A phenylalanine from one helix, set among small and aliphatic side chains, is the landmark of the site studied here. It belongs to the target, a PqqD family protein from Micrococcaceae, and the binder is a 70-residue minibinder.

Target sequence: MDKWYRPSGIAFELCEEAVYVLDLRDLQGDLRPRALQGPAAAIWLTLGTVDSPCPELDLVKSVAEEYGMELHEIEGPALDFLRDLESAGLAERMHA

Starting binder: RRRRRLRRSGVSDSEKEEFKRELETLRDRYVRRARRSGDDDPEFEKMFLRETIELAEELGIDIEVLDFDV

Co-folded model of the target and the binder:
């Protein structure tokens, strides 16, 4: 089962209903802060760290519970979003 | 001092370069502080992020929203 974590070097803060993130490792690249809202923000906040990565199922369950949803309703979209974060360099996975 | 945000399609090359220079300055301050303390400072990272968002808004640089529908 894959585990997920936030890489070091990404600044983030929850402000009202959005999490704002900035990749401090890539200031010469995109130069853009990004915003995460709703379930996307919840996924981000539930990621672990490299020393304590979050199991994928626990992450999806936590977000489902927060939004009062059944696991089957959110699992597919949440996993797709995790892959989007990975492609953007904002999340990394560790194979257990 | 008040600055009126330009309403144009996209941000000019000079505005992007100014944004990049100011971000690099902020990053350098962050790195120096981290070296002095010997660890990361979450409050300084949050201040850095807030200053970056304010700068983006001042220069009219859009903040991309990452989201998904359930």

Every structure here, and every gain, loss or tie, is a computational estimate rather than a measurement.

The landmark, target Phe81, lines a hydrophobic pocket met by the binder's C-terminal tail. The binder's helix 3 lies across the target's strands, and helix 2 faces the target loop carrying Leu24, Leu27 and Leu31. All changes are in the binder. Each variant is compared with the baseline, the best design so far, and its changes carry forward only if it becomes the new baseline.

## Variant 1

What do K46S in helix 3 and F68Y in the tail do?

Result: The variant underperforms in silico, and its pose is too uncertain to assign contacts. Previously, binder Lys46 touches target Glu13, and Phe68 sits among target Pro39, Ala40, Ile43, Pro77, Ala78 and Phe81. Burying a hydroxyl there could be costly, as could losing the lysine's charge.

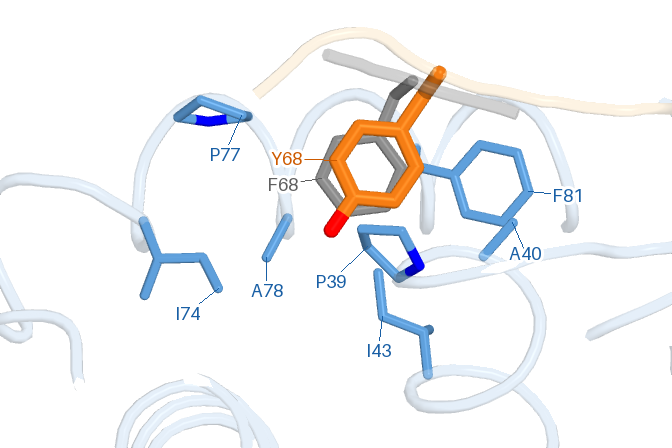
F68Y near target Pro39, Ile43 and Phe81, with the old side chain gray, the new one orange and target residues blue. Dashes in these pictures mark polar contacts in a single prediction; the discussion ignores those that don't recur across predictions.

## Variant 2

How does F19Y in helix 2 fare with F48L in helix 3?

Result: Predicted binding is much stronger, and this becomes the baseline. Binder position 19 goes from grazing the target to no lasting contact, while Leu48 keeps target Leu24 but releases Leu22. Binder Arg27 gains a hydrogen bond to the target's Asp26 backbone, and binder Val31 and Thr52 reach target Leu24 and Leu31, respectively. The smaller leucine may let the helices settle closer, though neither change is tested alone.

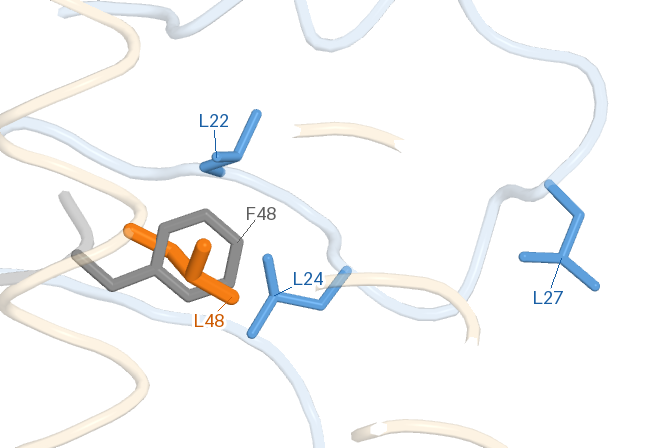
F48L beside target Leu22, Leu24 and Leu27.

## Variant 3

What follows from D28T in helix 2 and V70N at the tail's tip?

Result: Predicted binding is weaker. Binder position 28 only brushes target Leu27 either way. Asn70 keeps target Met69 but trades Ile74 for Pro77, and its polar amide may suit this greasy patch poorly.

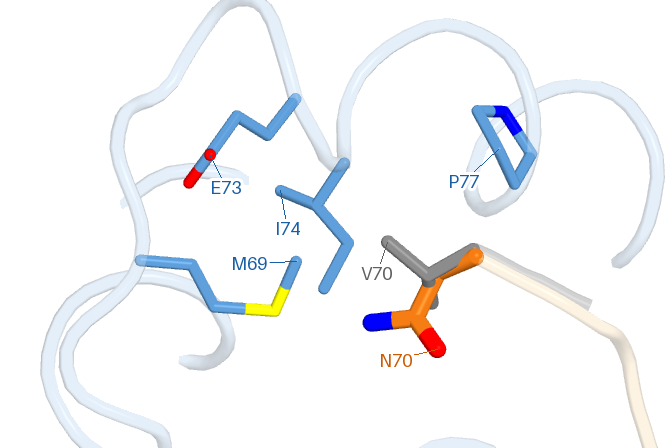
V70N among target Met69, Ile74 and Pro77.

## Variant 4

How does helix 2 respond to E24D and R27V?

Result: The pair is predicted to destabilize the complex greatly. The shorter binder Asp24 no longer reaches target Leu31. Val27 keeps target Leu27 and Leu31 but loses Leu24 and the hydrogen bond to Asp26, which valine's side chain cannot make. Reach probably matters along this loop.

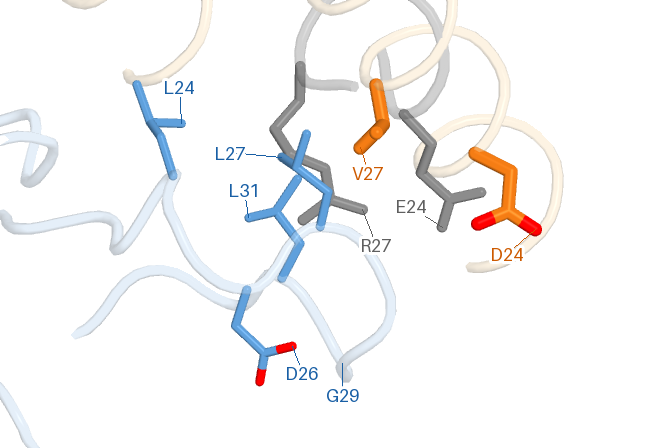
R27V and E24D facing target Leu24, Asp26, Leu27 and Leu31.

## Variant 5

What happens with K46P and T52V, both in helix 3?

Result: The variant underperforms badly in silico, and the pose shifts. Binder Pro46 rests on target Glu13, which the lysine only skims, while Val52 keeps target Leu22 but loses Leu31 and Pro33. Binder Tyr19 gains a hydrogen bond as Arg27 loses one. Proline lacks a backbone NH and may distort the helix.

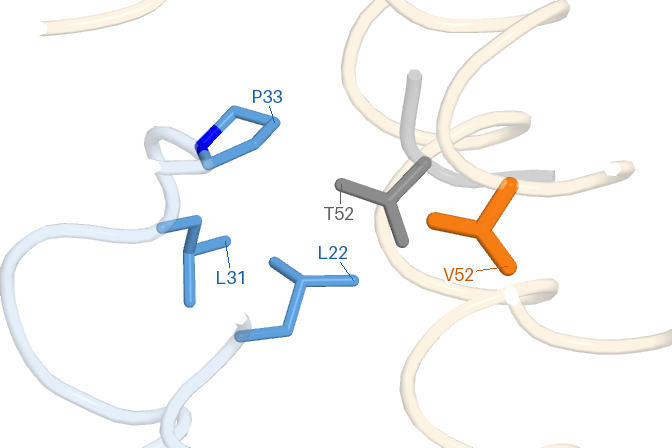
T52V near target Leu22, Leu31 and Pro33.

## Variant 6

What comes of L48M in helix 3 and V70F in the tail?

Result: Predicted binding is far weaker. Binder Met48 still meets target Leu24, and Phe70 adds target Pro39, Tyr67 and Pro77 to Met69 and Ile74. However, binder Val31 and Thr52 lose their hold on the leucine-rich loop. A broader footprint at the tip evidently does not guarantee a better fit overall.

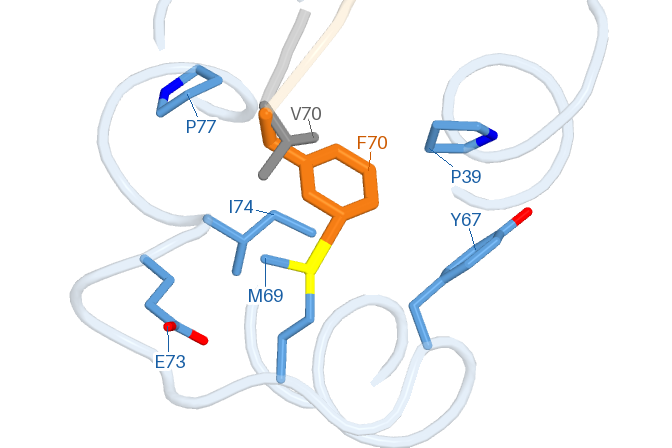
V70F among target Pro39, Tyr67, Met69, Ile74 and Pro77.

## Variant 7

How do D28M in helix 2 and D67I in the tail compare with the aspartates?

Result: They underperform by a wide margin in silico. Binder Met28 loses a faint contact with target Leu27, and Ile67 grazes only target Phe81, where aspartate also grazes Gln37 and Ala40. These small differences hardly explain the drop, though both hydrophobic side chains may be left exposed to water.

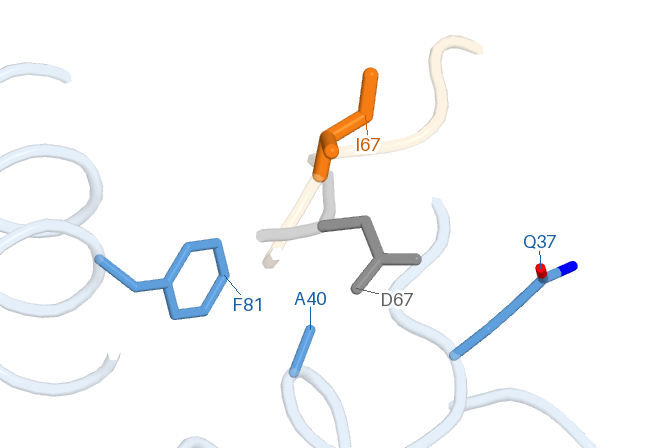
D67I near target Gln37, Ala40 and Phe81.

## Variant 8

What is the effect of L49M in helix 3 with F68M in the tail?

Result: The complex is predicted to be strongly destabilized. Binder Met49 gives up target Phe12 for Val21 and Leu22, while Met68 keeps the ring's pocket partners and adds target Ile74. Binder Val31 and Glu45 both leave target Leu24. Flexible methionines may fill these spaces less snugly despite reaching further.

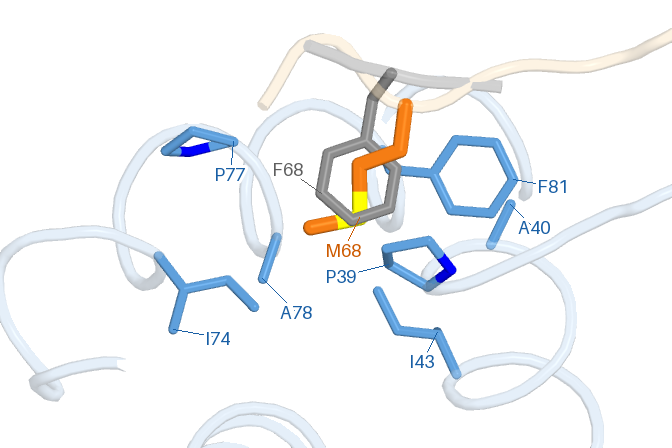
F68M among target Pro39, Ile43, Ile74 and Phe81.

## Variant 9

Where do E45D in helix 3 and V70L in the tail lead?

Result: Predicted binding is much weaker. Binder Asp45 keeps target Leu24 but falls short of Ala11, while Leu70 adds target Pro39. Binder Arg27 and Val31 also slip off target Leu24, suggesting looser packing around that residue.

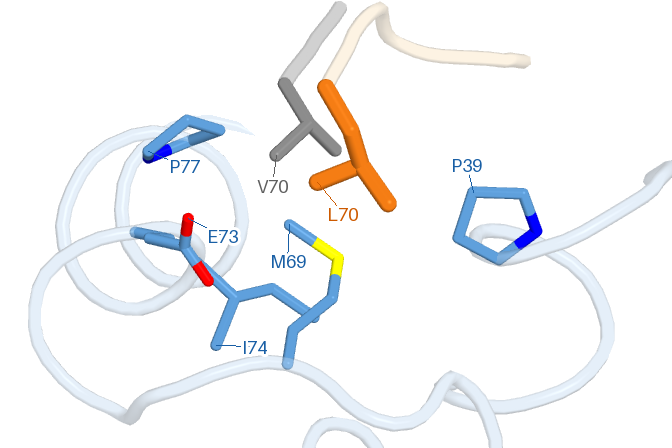
V70L beside target Pro39, Met69 and Ile74.

## Variant 10

How does the tail respond to E64W and L66W?

Result: The variant underperforms heavily in silico. Binder Trp64 packs against target Arg34 but cannot form glutamate's salt bridge. Trp66 retains leucine's partners and extends to target Asp84, Leu85, Ala88 and Leu90, and the tail gains backbone hydrogen bonds. The lost charge pair or the added bulk may outweigh these gains.

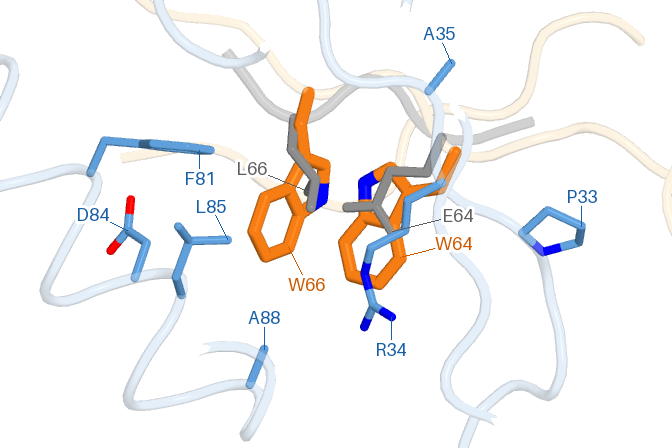
L66W and E64W near target Arg34, Phe81, Leu85 and Ala88.

## Variant 11

What happens when E45D accompanies L48F in helix 3?

Result: The pair is predicted to destabilize the complex severely. Binder Asp45 again misses target Ala11. The restored Phe48 regains target Leu22, but binder Arg27 loses its Asp26 hydrogen bond and, with Val31, leaves target Leu24. This fits the ring holding helix 2 away, although E45D also appears in variant 9 and could be responsible.

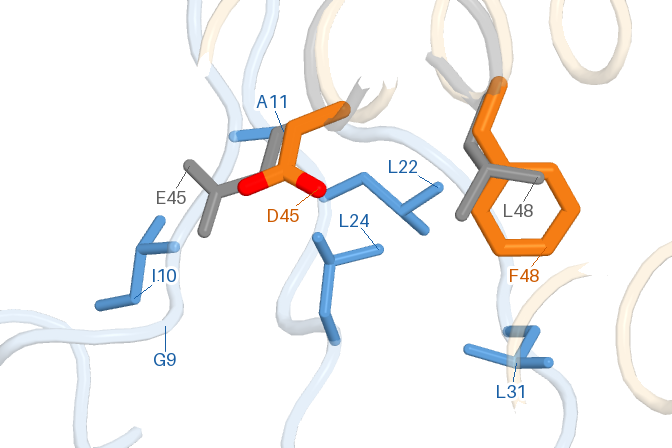
E45D and L48F near target Ala11, Leu22 and Leu24.

## Variant 12

How does R27V in helix 2 fare with E45M in helix 3?

Result: Predicted binding is weaker. Binder Val27 touches target Leu24 and Leu31 but loses Leu27 and the Asp26 hydrogen bond. Met45 adds target Gly9 and Ile10 to glutamate's contacts, which may not compensate for the missing arginine.

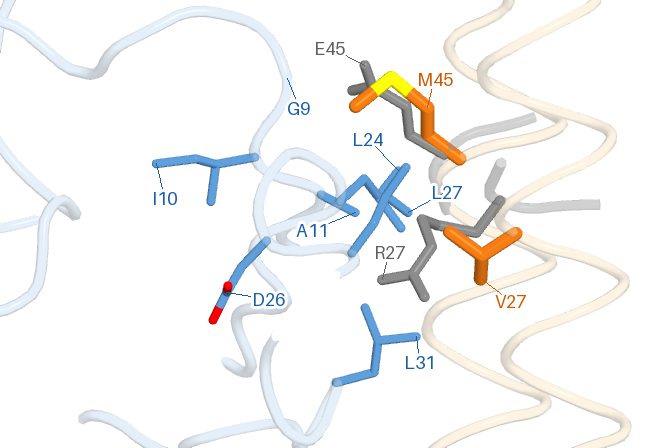
E45M and R27V near target Gly9, Ile10, Leu24 and Asp26.

## Variant 13

What do E45I and L49I do in helix 3?

Result: In silico, the variant underperforms sharply. Binder Ile45 loses target Leu24, Ile49 loses target Tyr20, and the salt bridge from binder Arg50 to target Glu13 disappears. Isoleucine branches close to the backbone, which may restrict how this helix lies on the strands.

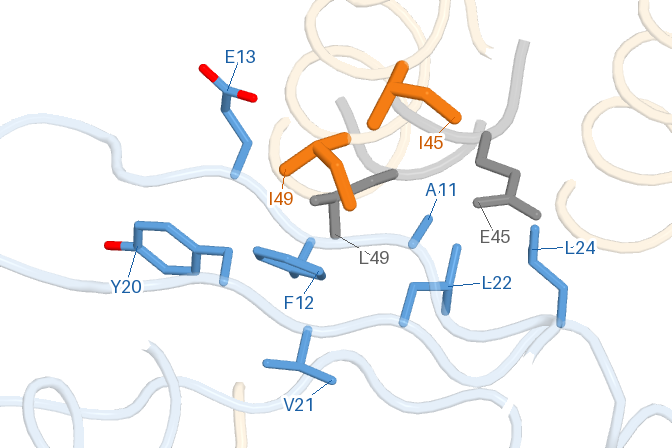
L49I and E45I near target Ala11, Glu13, Tyr20 and Leu24.

## Variant 14

What follows from R27G in helix 2 and I53R in helix 3?

Result: The changes are predicted to be highly destabilizing. Binder Gly27 only brushes target Leu27, giving up arginine's packing and hydrogen bond, and glycine also tends to loosen helices. Arg53 keeps isoleucine's partners, target Tyr20 and Pro33, but brings charge to a largely nonpolar contact.

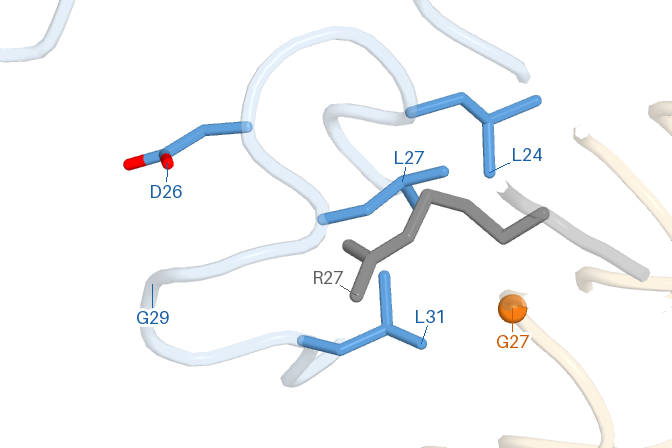
R27G facing target Leu24, Asp26, Leu27 and Leu31.

## Variant 15

How do L23Q in helix 2 and E45K in helix 3 perform?

Result: Predicted binding is far weaker. Binder Gln23 packs against target Leu31, which leucine only grazes, and Lys45 adds a hydrogen bond to the target's Ser8 backbone. Binder Val31 and Thr52 lose their loop contacts, but so do they in many unrelated variants, leaving the cause unclear.

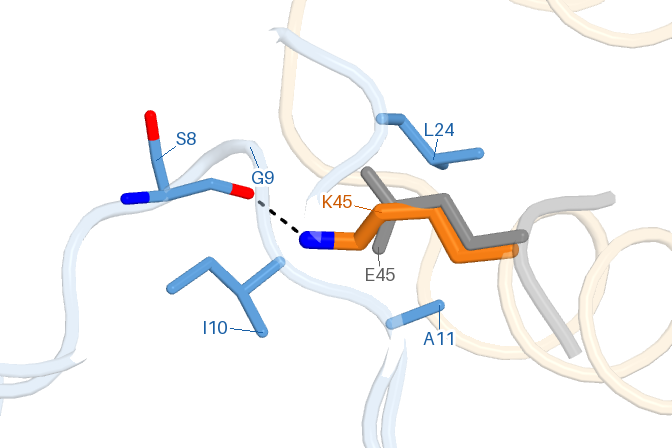
E45K near target Ser8, Ala11 and Leu24.

## Variant 16

What comes of D28N in helix 2 and E64L in the tail?

Result: The variant underperforms markedly in silico. Binder Asn28 drifts from target Leu27. Leu64 packs against target Arg32 and bonds through its backbone to target Pro33 and Ala35, but the Arg34 salt bridge is gone. As with tryptophan here, extra backbone bonding may not replace the charge pair.

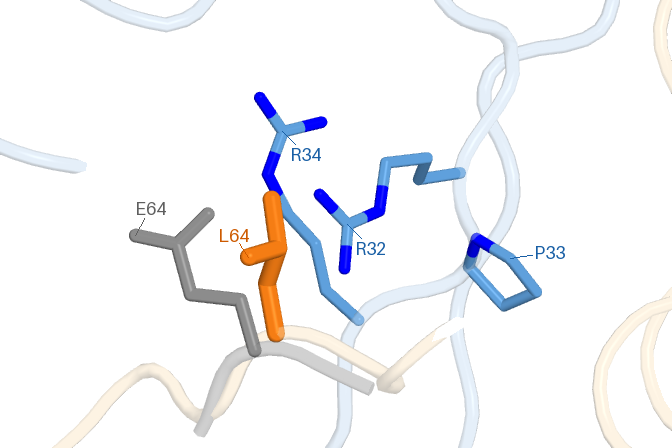
E64L beside target Arg32, Pro33 and Arg34.

## Variant 17

What is the effect of R5E in helix 1 and E24L in helix 2?

Result: The variant outperforms the baseline in silico and replaces it. Binder position 5 has no persistent target contact before or after. Binder Leu24 meets target Leu31, as glutamate does, and binder Arg35 gains a hydrogen bond to the target's Arg25 backbone. Leucine plausibly suits its nonpolar partner better and removes a negative charge near target Asp30, though R5E may contribute indirectly.

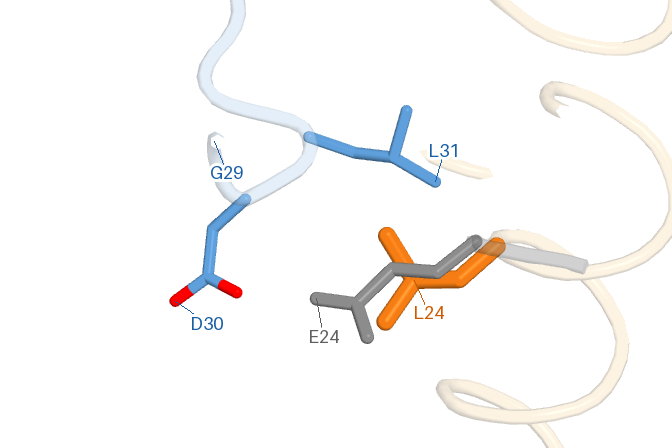
E24L beside target Gly29, Asp30 and Leu31.

## Variant 18

How does V31R in helix 2 fare with E45M in helix 3?

Result: Predicted binding is much weaker. Binder Arg31 abandons valine's packing on target Leu24 and Leu27 and merely skims Arg25, where like charges may repel. Met45 again adds target Gly9 and Ile10, but binder Lys20 loses its salt bridge to target Asp30, and Arg27 its bond to Asp26.

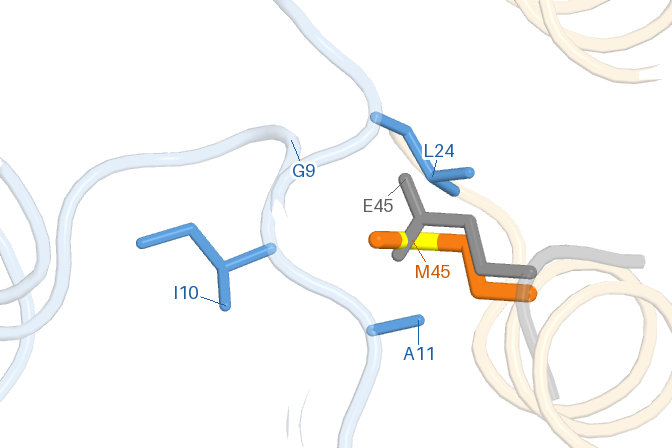
E45M near target Gly9, Ile10, Ala11 and Leu24.

## Variant 19

What happens with R27W in helix 2 and L66W in the tail?

Result: The complex is predicted to be greatly destabilized. Binder Trp27 gains target Leu22 but loses Leu31 and arginine's hydrogen bonds to the Asp26 and Gly29 backbones. Trp66 again spreads toward target Leu85 and Ala88, while binder Lys20 loses its salt bridge. Added nonpolar surface seems a poor exchange for those polar links.

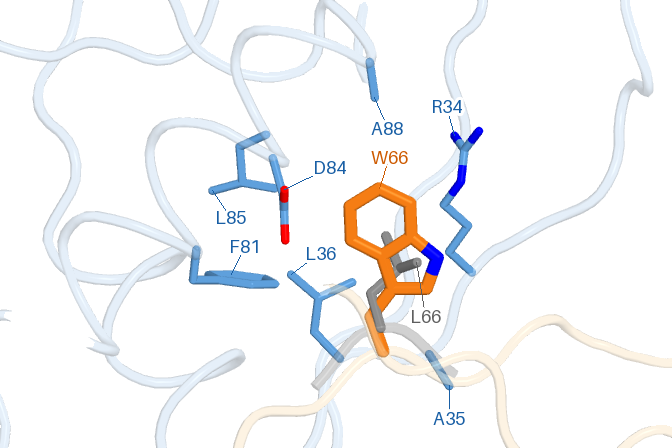
L66W near target Leu36, Phe81, Leu85 and Ala88.

## What the predictions favor

The best design is variant 17, carrying R5E, F19Y, E24L and F48L. It far outperforms the starting binder in silico, and its interface is modelled with confidence.

Final binder: RRRRELRRSGVSDSEKEEYKRELLTLRDRYVRRARRSGDDDPEFEKMLLRETIELAEELGIDIEVLDFDV

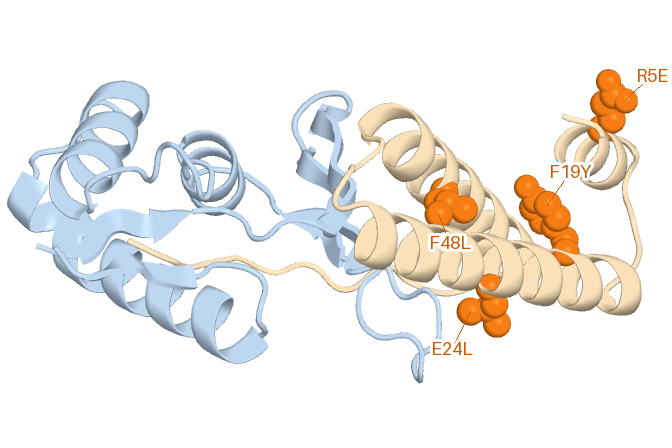
The final complex, with the target pale blue, the binder pale orange and side chains that differ from the start as orange spheres.

Because changes come in pairs, preferences at single positions remain inferences. Against the target's leucine-rich loop, the predictions favor aliphatic side chains at binder positions 24, 31 and 48, with Thr52 alongside. Binder Arg27 supplies both a long stem for packing and hydrogen bonds to the loop's backbone.

On the target's strands, they favor keeping binder Glu45 against Ala11, and binder Leu49 and Ile53 against Tyr20. Binder Lys20, Arg50 and Glu64 supply opposite charges for target Asp30, Glu13 and Arg34, respectively. The tail pairs its backbone with target Ala35, places Leu66 and Phe68 against target Phe81, and ends with compact Val70 on target Met69 and Ile74.

The predictions argue against removing Arg27 or the salt bridges, putting proline or glycine in the contacting helices, and adding polar groups at the tail's hydrophobic contacts. They also discourage bulk for its own sake: variants with larger residues at binder positions 66 and 70 touch more of the target, yet their predicted binding is far weaker.